The target is the KilA-N domain-containing protein from Halodesulfovibrio sp.

Target sequence: MKRQVELTFNGITALIESDDEGFFNLKDIWKSFKLPDSKRPQNWRDEMRRVLENDAKLRHYGKGRNSKLLADEDAVYAYAGWVQPEFAF

Starting nanobody, numbered sequentially along the chain: QVQLQESGGGLVQPGGSLRLSCSASGSTSGIFGMGWYRQALGKQRELVANIVNDRVIIYIDSVKGRFTISRDNAKNMVYLQMNSLKPEDTAVYFCNAESYVDEDTDGSIDYWGQGTQVTVSS

The two are predicted to dock like this:
Amino acid sequence: MKRQVELTFNGITALIESDDEGFFNLKDIWKSFKLPDSKRPQNWRDEMRRVLENDAKLRHYGKGRNSKLLADEDAVYAYAGWVQPEFAF
Amino acid sequence: QVQLQESGGGLVQPGGSLRLSCSASGSTSGIFGMGWYRQALGKQRELVANIVNDRVIIYIDSVKGRFTISRDNAKNMVYLQMNSLKPEDTAVYFCNAESYVDEDTDGSIDYWGQGTQVTVSS
């Protein structure tokens, strides 16, 4: 089932649509906000990332420009928290 | 290489509407994002709206609810429907396309149009 997430940071609002399985491509989020290389989803390597992967809330597929790091809604919010702690974005 | 051409700018009264169009030509198969930026006199260019992979749509809060971005991938077109225009929206509007450089996921390049003037005056 398709889902939508809304993220608002620093005067910018993103409307993000999931795939048919309810998963969001974190790479698309990183690209759309034009985030720095240090905030690439592949560089997210903390314990929260590992917990989400163990719960199948975060999944990696493919390689090259077609690669995906697919996240359910919980994992999207967790990635956003990693990218922008409460005071910086 | 990608070439972008904007159209649809002009002079309009407050509360009016304009529809901007941008066509992309050239090596367009790698384009993953298209959007609109604007630059008011004496200010830096700022994002207005963006679409990435038809999955993420971004608006700055000052235009959300008034502007609608849309994309026709078959025609390599992006549009900006601007409703309820305000004098603060006066600027040169630039079309942007972001494209992969090669098969590596992380390399990209931005292409820009020449800009189209939008003037909202009472």

All structures and binding changes described here are computational predictions, not experimental observations.

## Variant 1: Y100W + D104E

Y100W + D104E, both in the nanobody's CDR3, is predicted to diminish binding. Y100 lies against target K31 and R65, hydrogen bonding to K31 and to the R65 backbone. Tryptophan rests against K27 and K31 but makes neither bond, which may explain the cost. Position 104 only grazes target R65 with either acid.

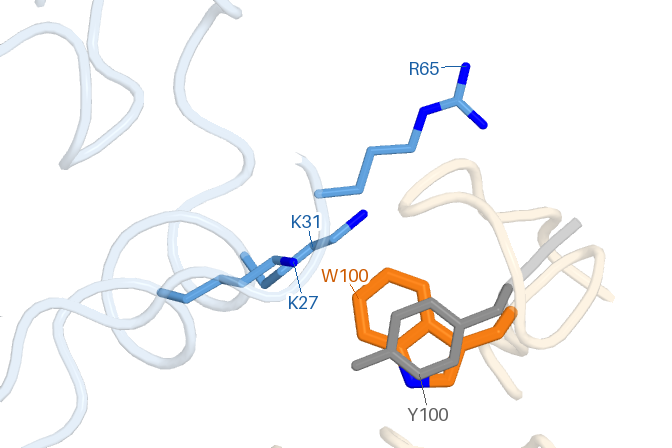
Y100W near target K27, K31 and R65, with the old side chain gray, the new one orange and target residues blue. Only one of the repeated predictions is pictured each time, with dashes for its possible hydrogen bonds; the text counts only contacts that most of the models share.

## Variant 2: T105Y + D110N

With T105Y + D110N in CDR3, predicted affinity is lower. Neutralizing D110 removes its salt bridge to target K34, and binder Y37 also loses its hydrogen bond to that lysine. The tyrosine offers little in return, merely brushing the target loop at R65 and N66.

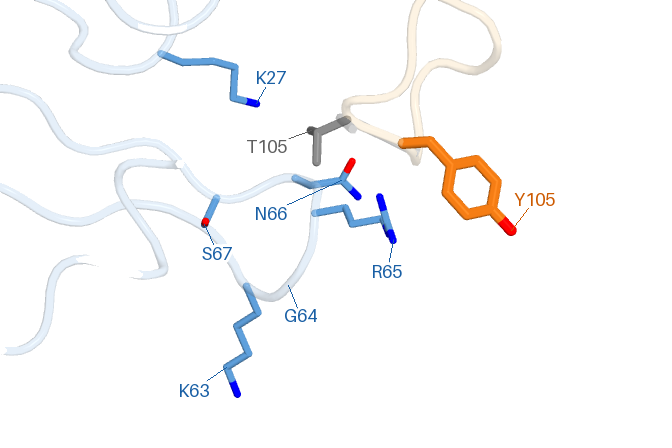
T105Y beside target K27 and the K63 to S67 loop.

## Variant 3: V56I + I58L

The CDR2 pair V56I + I58L is predicted to boost binding and becomes the parent sequence. CDR2 runs alongside a target strand, pairing backbones with T13, L15 and E17, while side chains 56 and 58 reach between that strand and a helix. I56 keeps valine's contacts with target I16, D28 and S32 and adds I29. L58 keeps A14, S32 and F33 and adds I12. Better filling of this largely hydrophobic groove plausibly outweighs the loss of binder R55's salt bridge to target E17.

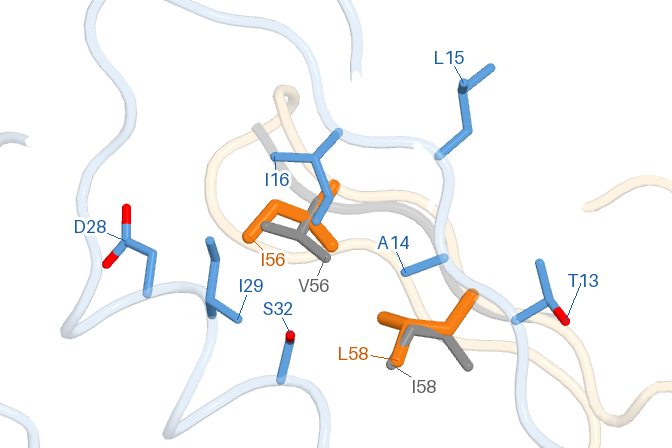
V56I + I58L between target strand residues T13 to I16 and helix residues D28, I29 and S32.

## Variant 4: F32L + D104Q

F32L + D104Q is superior by the score and is carried forward. The contacts do not readily say why. In CDR1, leucine largely gives up phenylalanine's contact with target K31, while Q104, like the aspartate, only skims R65. Elsewhere, framework D61 gains a hydrogen bond to the target T13 backbone.

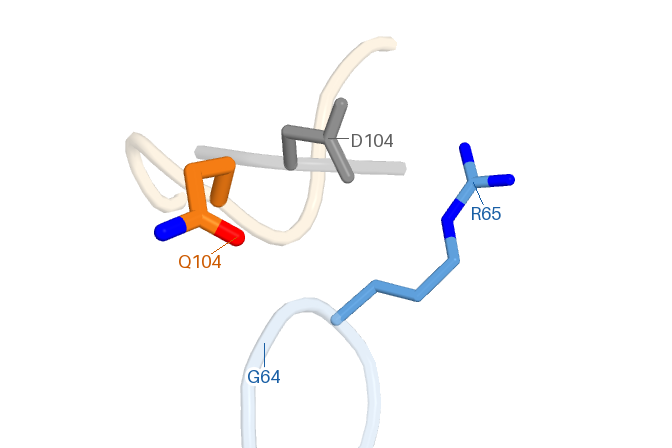
D104Q next to target G64 and R65.

## Variant 5: I56F + Y59L

Predicted affinity is much lower for I56F + Y59L. F56 touches the same four groove residues as isoleucine, and L59 preserves the backbone bond to target T13. Neighboring binder R55, however, loses its contacts with target S18 and D19. The ring may be nudging CDR2 out of place, though Y59L could share the blame.

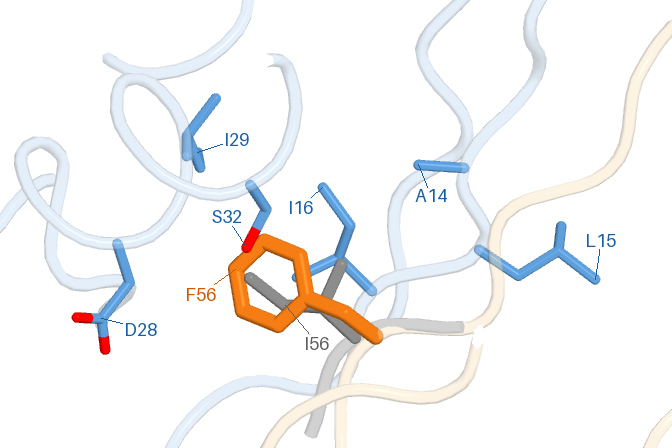
I56F among target A14, L15, I16, D28, I29 and S32.

## Variant 6: I56R + L58F

I56R + L58F is far inferior by the score. The model cannot place this nanobody reliably, so its contacts are unknown. A long, charged side chain would be a poor match for target I16 and I29, especially with extra bulk entering the same groove at 58.

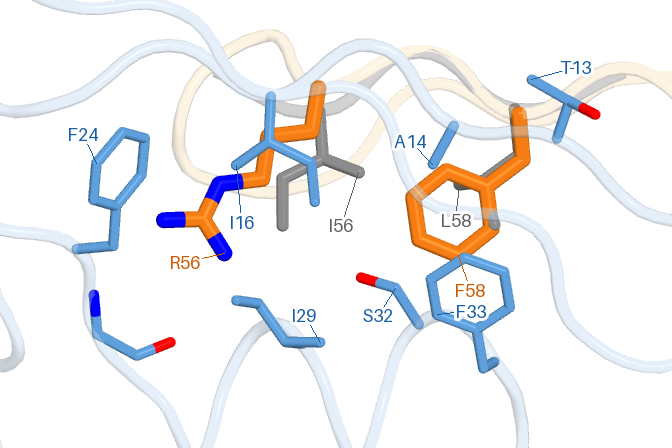
I56R + L58F laid onto the parent's pose, near target A14, I16, I29, S32 and F33.

## Variant 7: L58S + E103D

L58S + E103D is predicted to diminish binding. Serine reaches only target A14, abandoning I12, S32 and F33. In CDR3, D103 forms a salt bridge with target R65, which glutamate hardly reached, but this apparently cannot make up for the vacated groove.

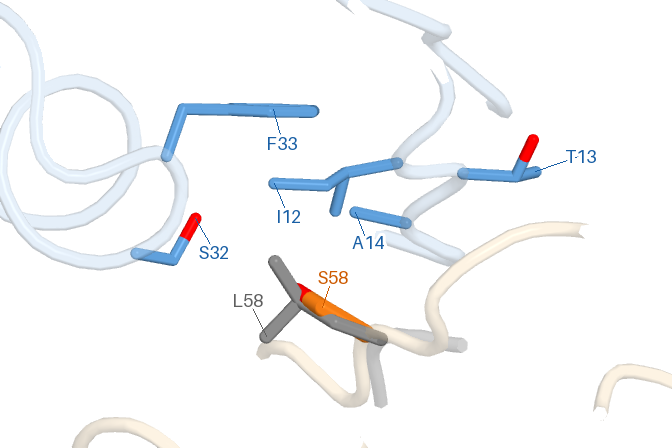
L58S facing target I12, T13, A14, S32 and F33.

## Variant 8: R55Q + L58N + Y59F

For R55Q + L58N + Y59F, predicted affinity is far lower, and no dependable binding geometry emerges. The three CDR2 mutations cannot be separated, but asparagine is a natural suspect, since it brings a polar amide to where leucine met target I12 and F33.

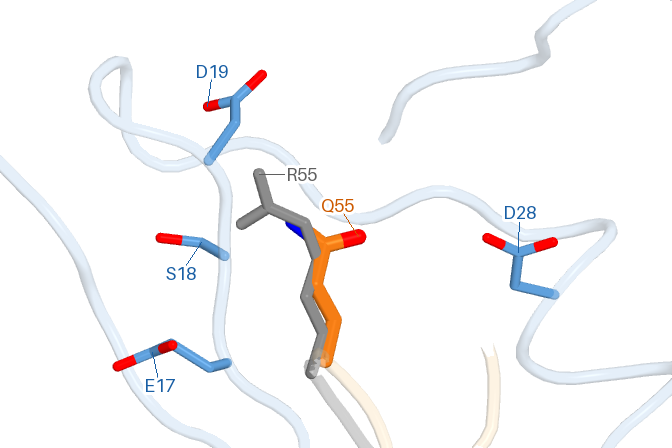
R55Q near target E17, S18, D19 and D28.

## Variant 9: I56W + L58Y + D106Q

I56W + L58Y + D106Q is predicted to diminish binding sharply, again leaving the complex unresolved. Two large aromatics probably overfill the groove. The variant also removes the charge through which CDR3's D106 forms salt bridges with target K27 and R40 in the parent sequence.

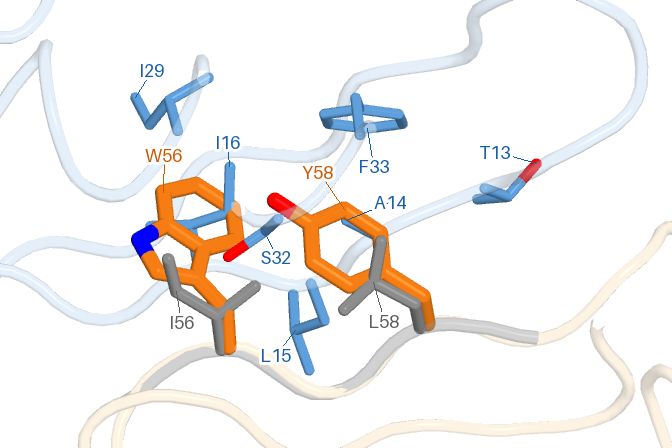
I56W + L58Y laid onto the parent's pose, near target T13 to I16, I29, S32 and F33.

## Variant 10: R55M + I56V

R55M + I56V is inferior by the score. Valine, one carbon smaller, retains target I16 and S32 but loses D28 and I29. M55 keeps the backbone pairing with target E17, yet drops the hydrogen bond to S18 and the contact with D19. Either loss could matter.

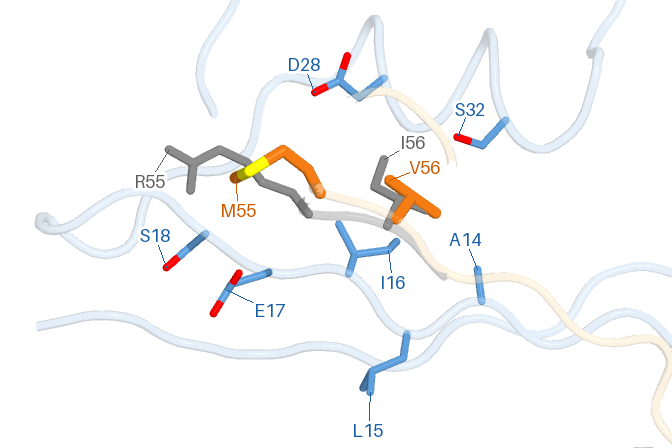
R55M + I56V alongside target A14 to S18, D28 and S32.

## Variant 11: R55K + S99V + Q104D

R55K + S99V + Q104D leaves predicted affinity about unchanged, and the parent sequence stays. Lysine keeps the E17 backbone pairing and avoids arginine's proximity to the like-charged target K2, but loses the S18 and D19 contacts. In CDR3, D104 settles against target R65, while position 99 has no persistent target contact before or after.

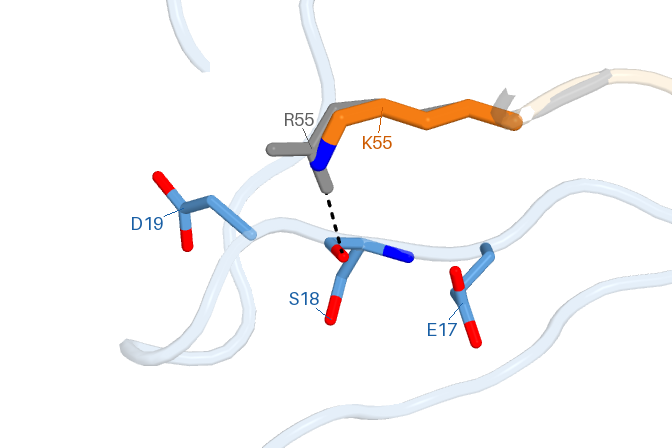
R55K beside target E17, S18 and D19.

## Variant 12: Y59L + Q104F + S108R

Predicted affinity is lower with Y59L + Q104F + S108R. In CDR3, F104 gains contact with target R65 and R108 with K34, although the latter brings two positive charges together. L59 still pairs with target T13, but binder L58 loses A14 and D61 loses its bond to the T13 backbone, hinting at a less well seated CDR2.

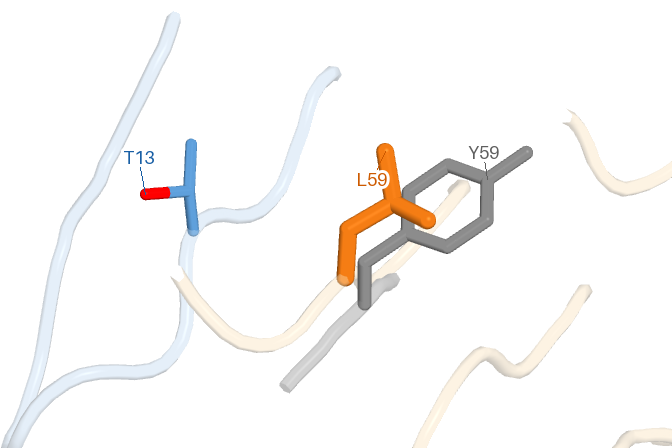
Y59L next to target T13.

## Variant 13: L58F + Y59R

L58F + Y59R is predicted to diminish binding greatly. F58 reaches all of leucine's partners, but R59 no longer makes the backbone bond to target T13. Framework D61 also loses target G11, and framework L47 loses I12. This end of the strand pairing seems to peel away, whether because of the ring, the arginine or both.

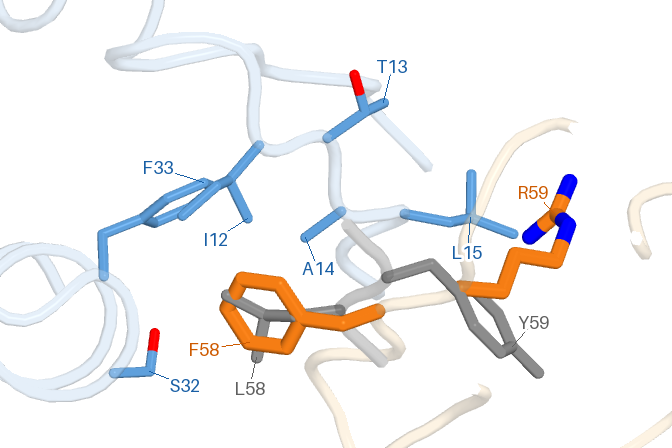
L58F + Y59R near target I12 to L15, S32 and F33.

## Variant 14: L32F + R55K + S99V

L32F + R55K + S99V is superior by the score and becomes the parent sequence. The restored F32 lies against target D28 and K31. K55 bonds to the E17 and S18 backbones without approaching K2, and V99 still has no stable target contact. CDR3 also engages more closely, with Y100 and S108 meeting target K31 and T105 bonding to R40.

Variant 11 shares R55K + S99V and changes little, so the difference points to having F32, keeping Q104, or both.

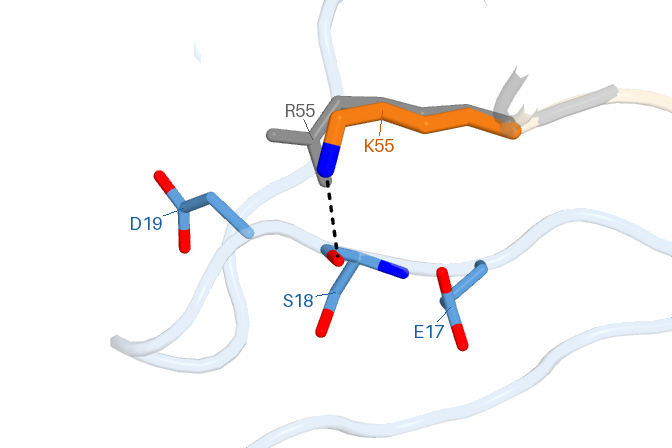
R55K with target E17, S18 and D19.

## Variant 15: F32L + I56L

With F32L + I56L, predicted affinity is lower. L32 makes no lasting target contact, and L56 loses target S32. Hydrogen bonds from binder N53 to D28, T105 to R40 and S108 to K31 disappear too. Since F32L also appears in the improved variant 4, its effect may depend on context or have been masked there by D104Q.

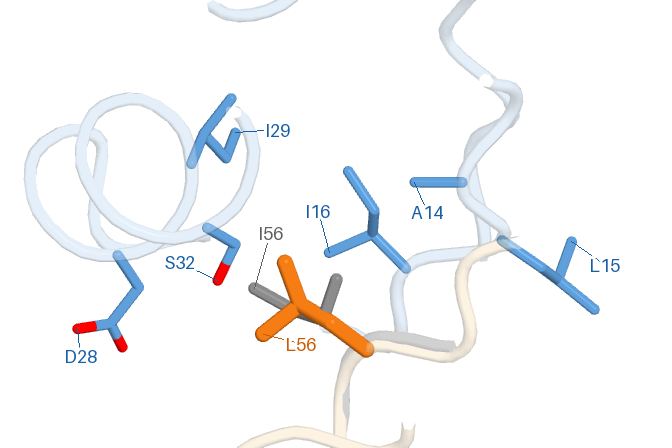
I56L among target A14, L15, I16, D28, I29 and S32.

## Variant 16: K55R + L58A

K55R + L58A is far inferior by the score. Alanine, like serine earlier, touches only target A14. Arginine regains D19 but again sits near target K2, and binder E98 loses its salt bridge to K31. Because earlier parents tolerate R55, the emptied groove is the likelier cause.

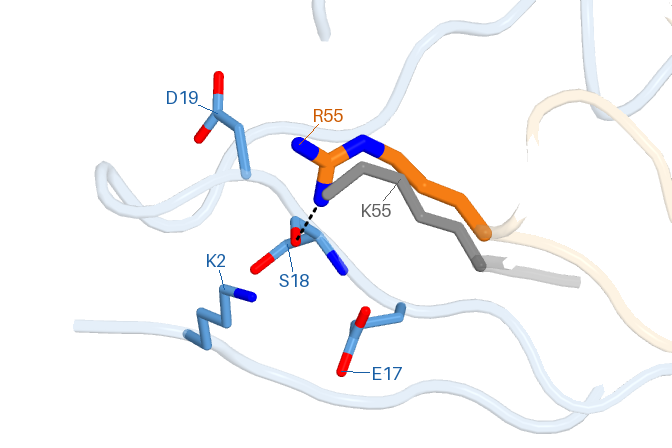
K55R near target K2, E17, S18 and D19.

## What this target wants

The best design is variant 14, which differs from the start by R55K + V56I + I58L + S99V + D104Q and is predicted to bind far better.

Final sequence: QVQLQESGGGLVQPGGSLRLSCSASGSTSGIFGMGWYRQALGKQRELVANIVNDKIILYIDSVKGRFTISRDNAKNMVYLQMNSLKPEDTAVYFCNAEVYVDEQTDGSIDYWGQGTQVTVSS

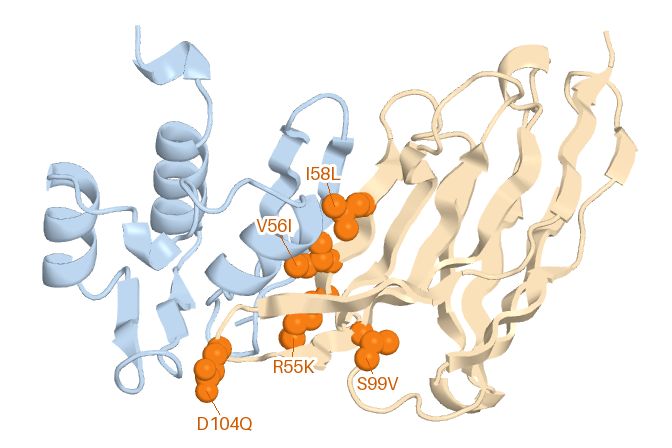
The final complex, with the target pale blue, the nanobody pale orange and side chains that differ from the start as orange spheres.

The predictions favor an intact backbone pairing from binder 55, 57, 59 and 61 to target E17, L15, T13 and G11, supported by framework K64's salt bridge to target E6. Lysine or arginine suits 55, and tyrosine is best retained at 59. The adjoining groove appears to want medium-sized aliphatic side chains, best of all isoleucine at 56 and leucine at 58. Every variant with an aromatic or charged residue at either position, or a small or polar one at 58, fares worse, although each carries other mutations.

Along the target helix, the predictions favor binder F32 and Y100 against K31, and N53 hydrogen bonding to D28. They also favor acidic CDR3 residues facing the target's positive charges, with E98 meeting K31 and K34, and D106 meeting K27 and R40. Glutamine serves at 104, though its role is unclear. Extra contacts around target R65 do not rescue variants that loosen CDR2, so the designs to avoid are above all those that underfill the groove, crowd it or break the strand pairing.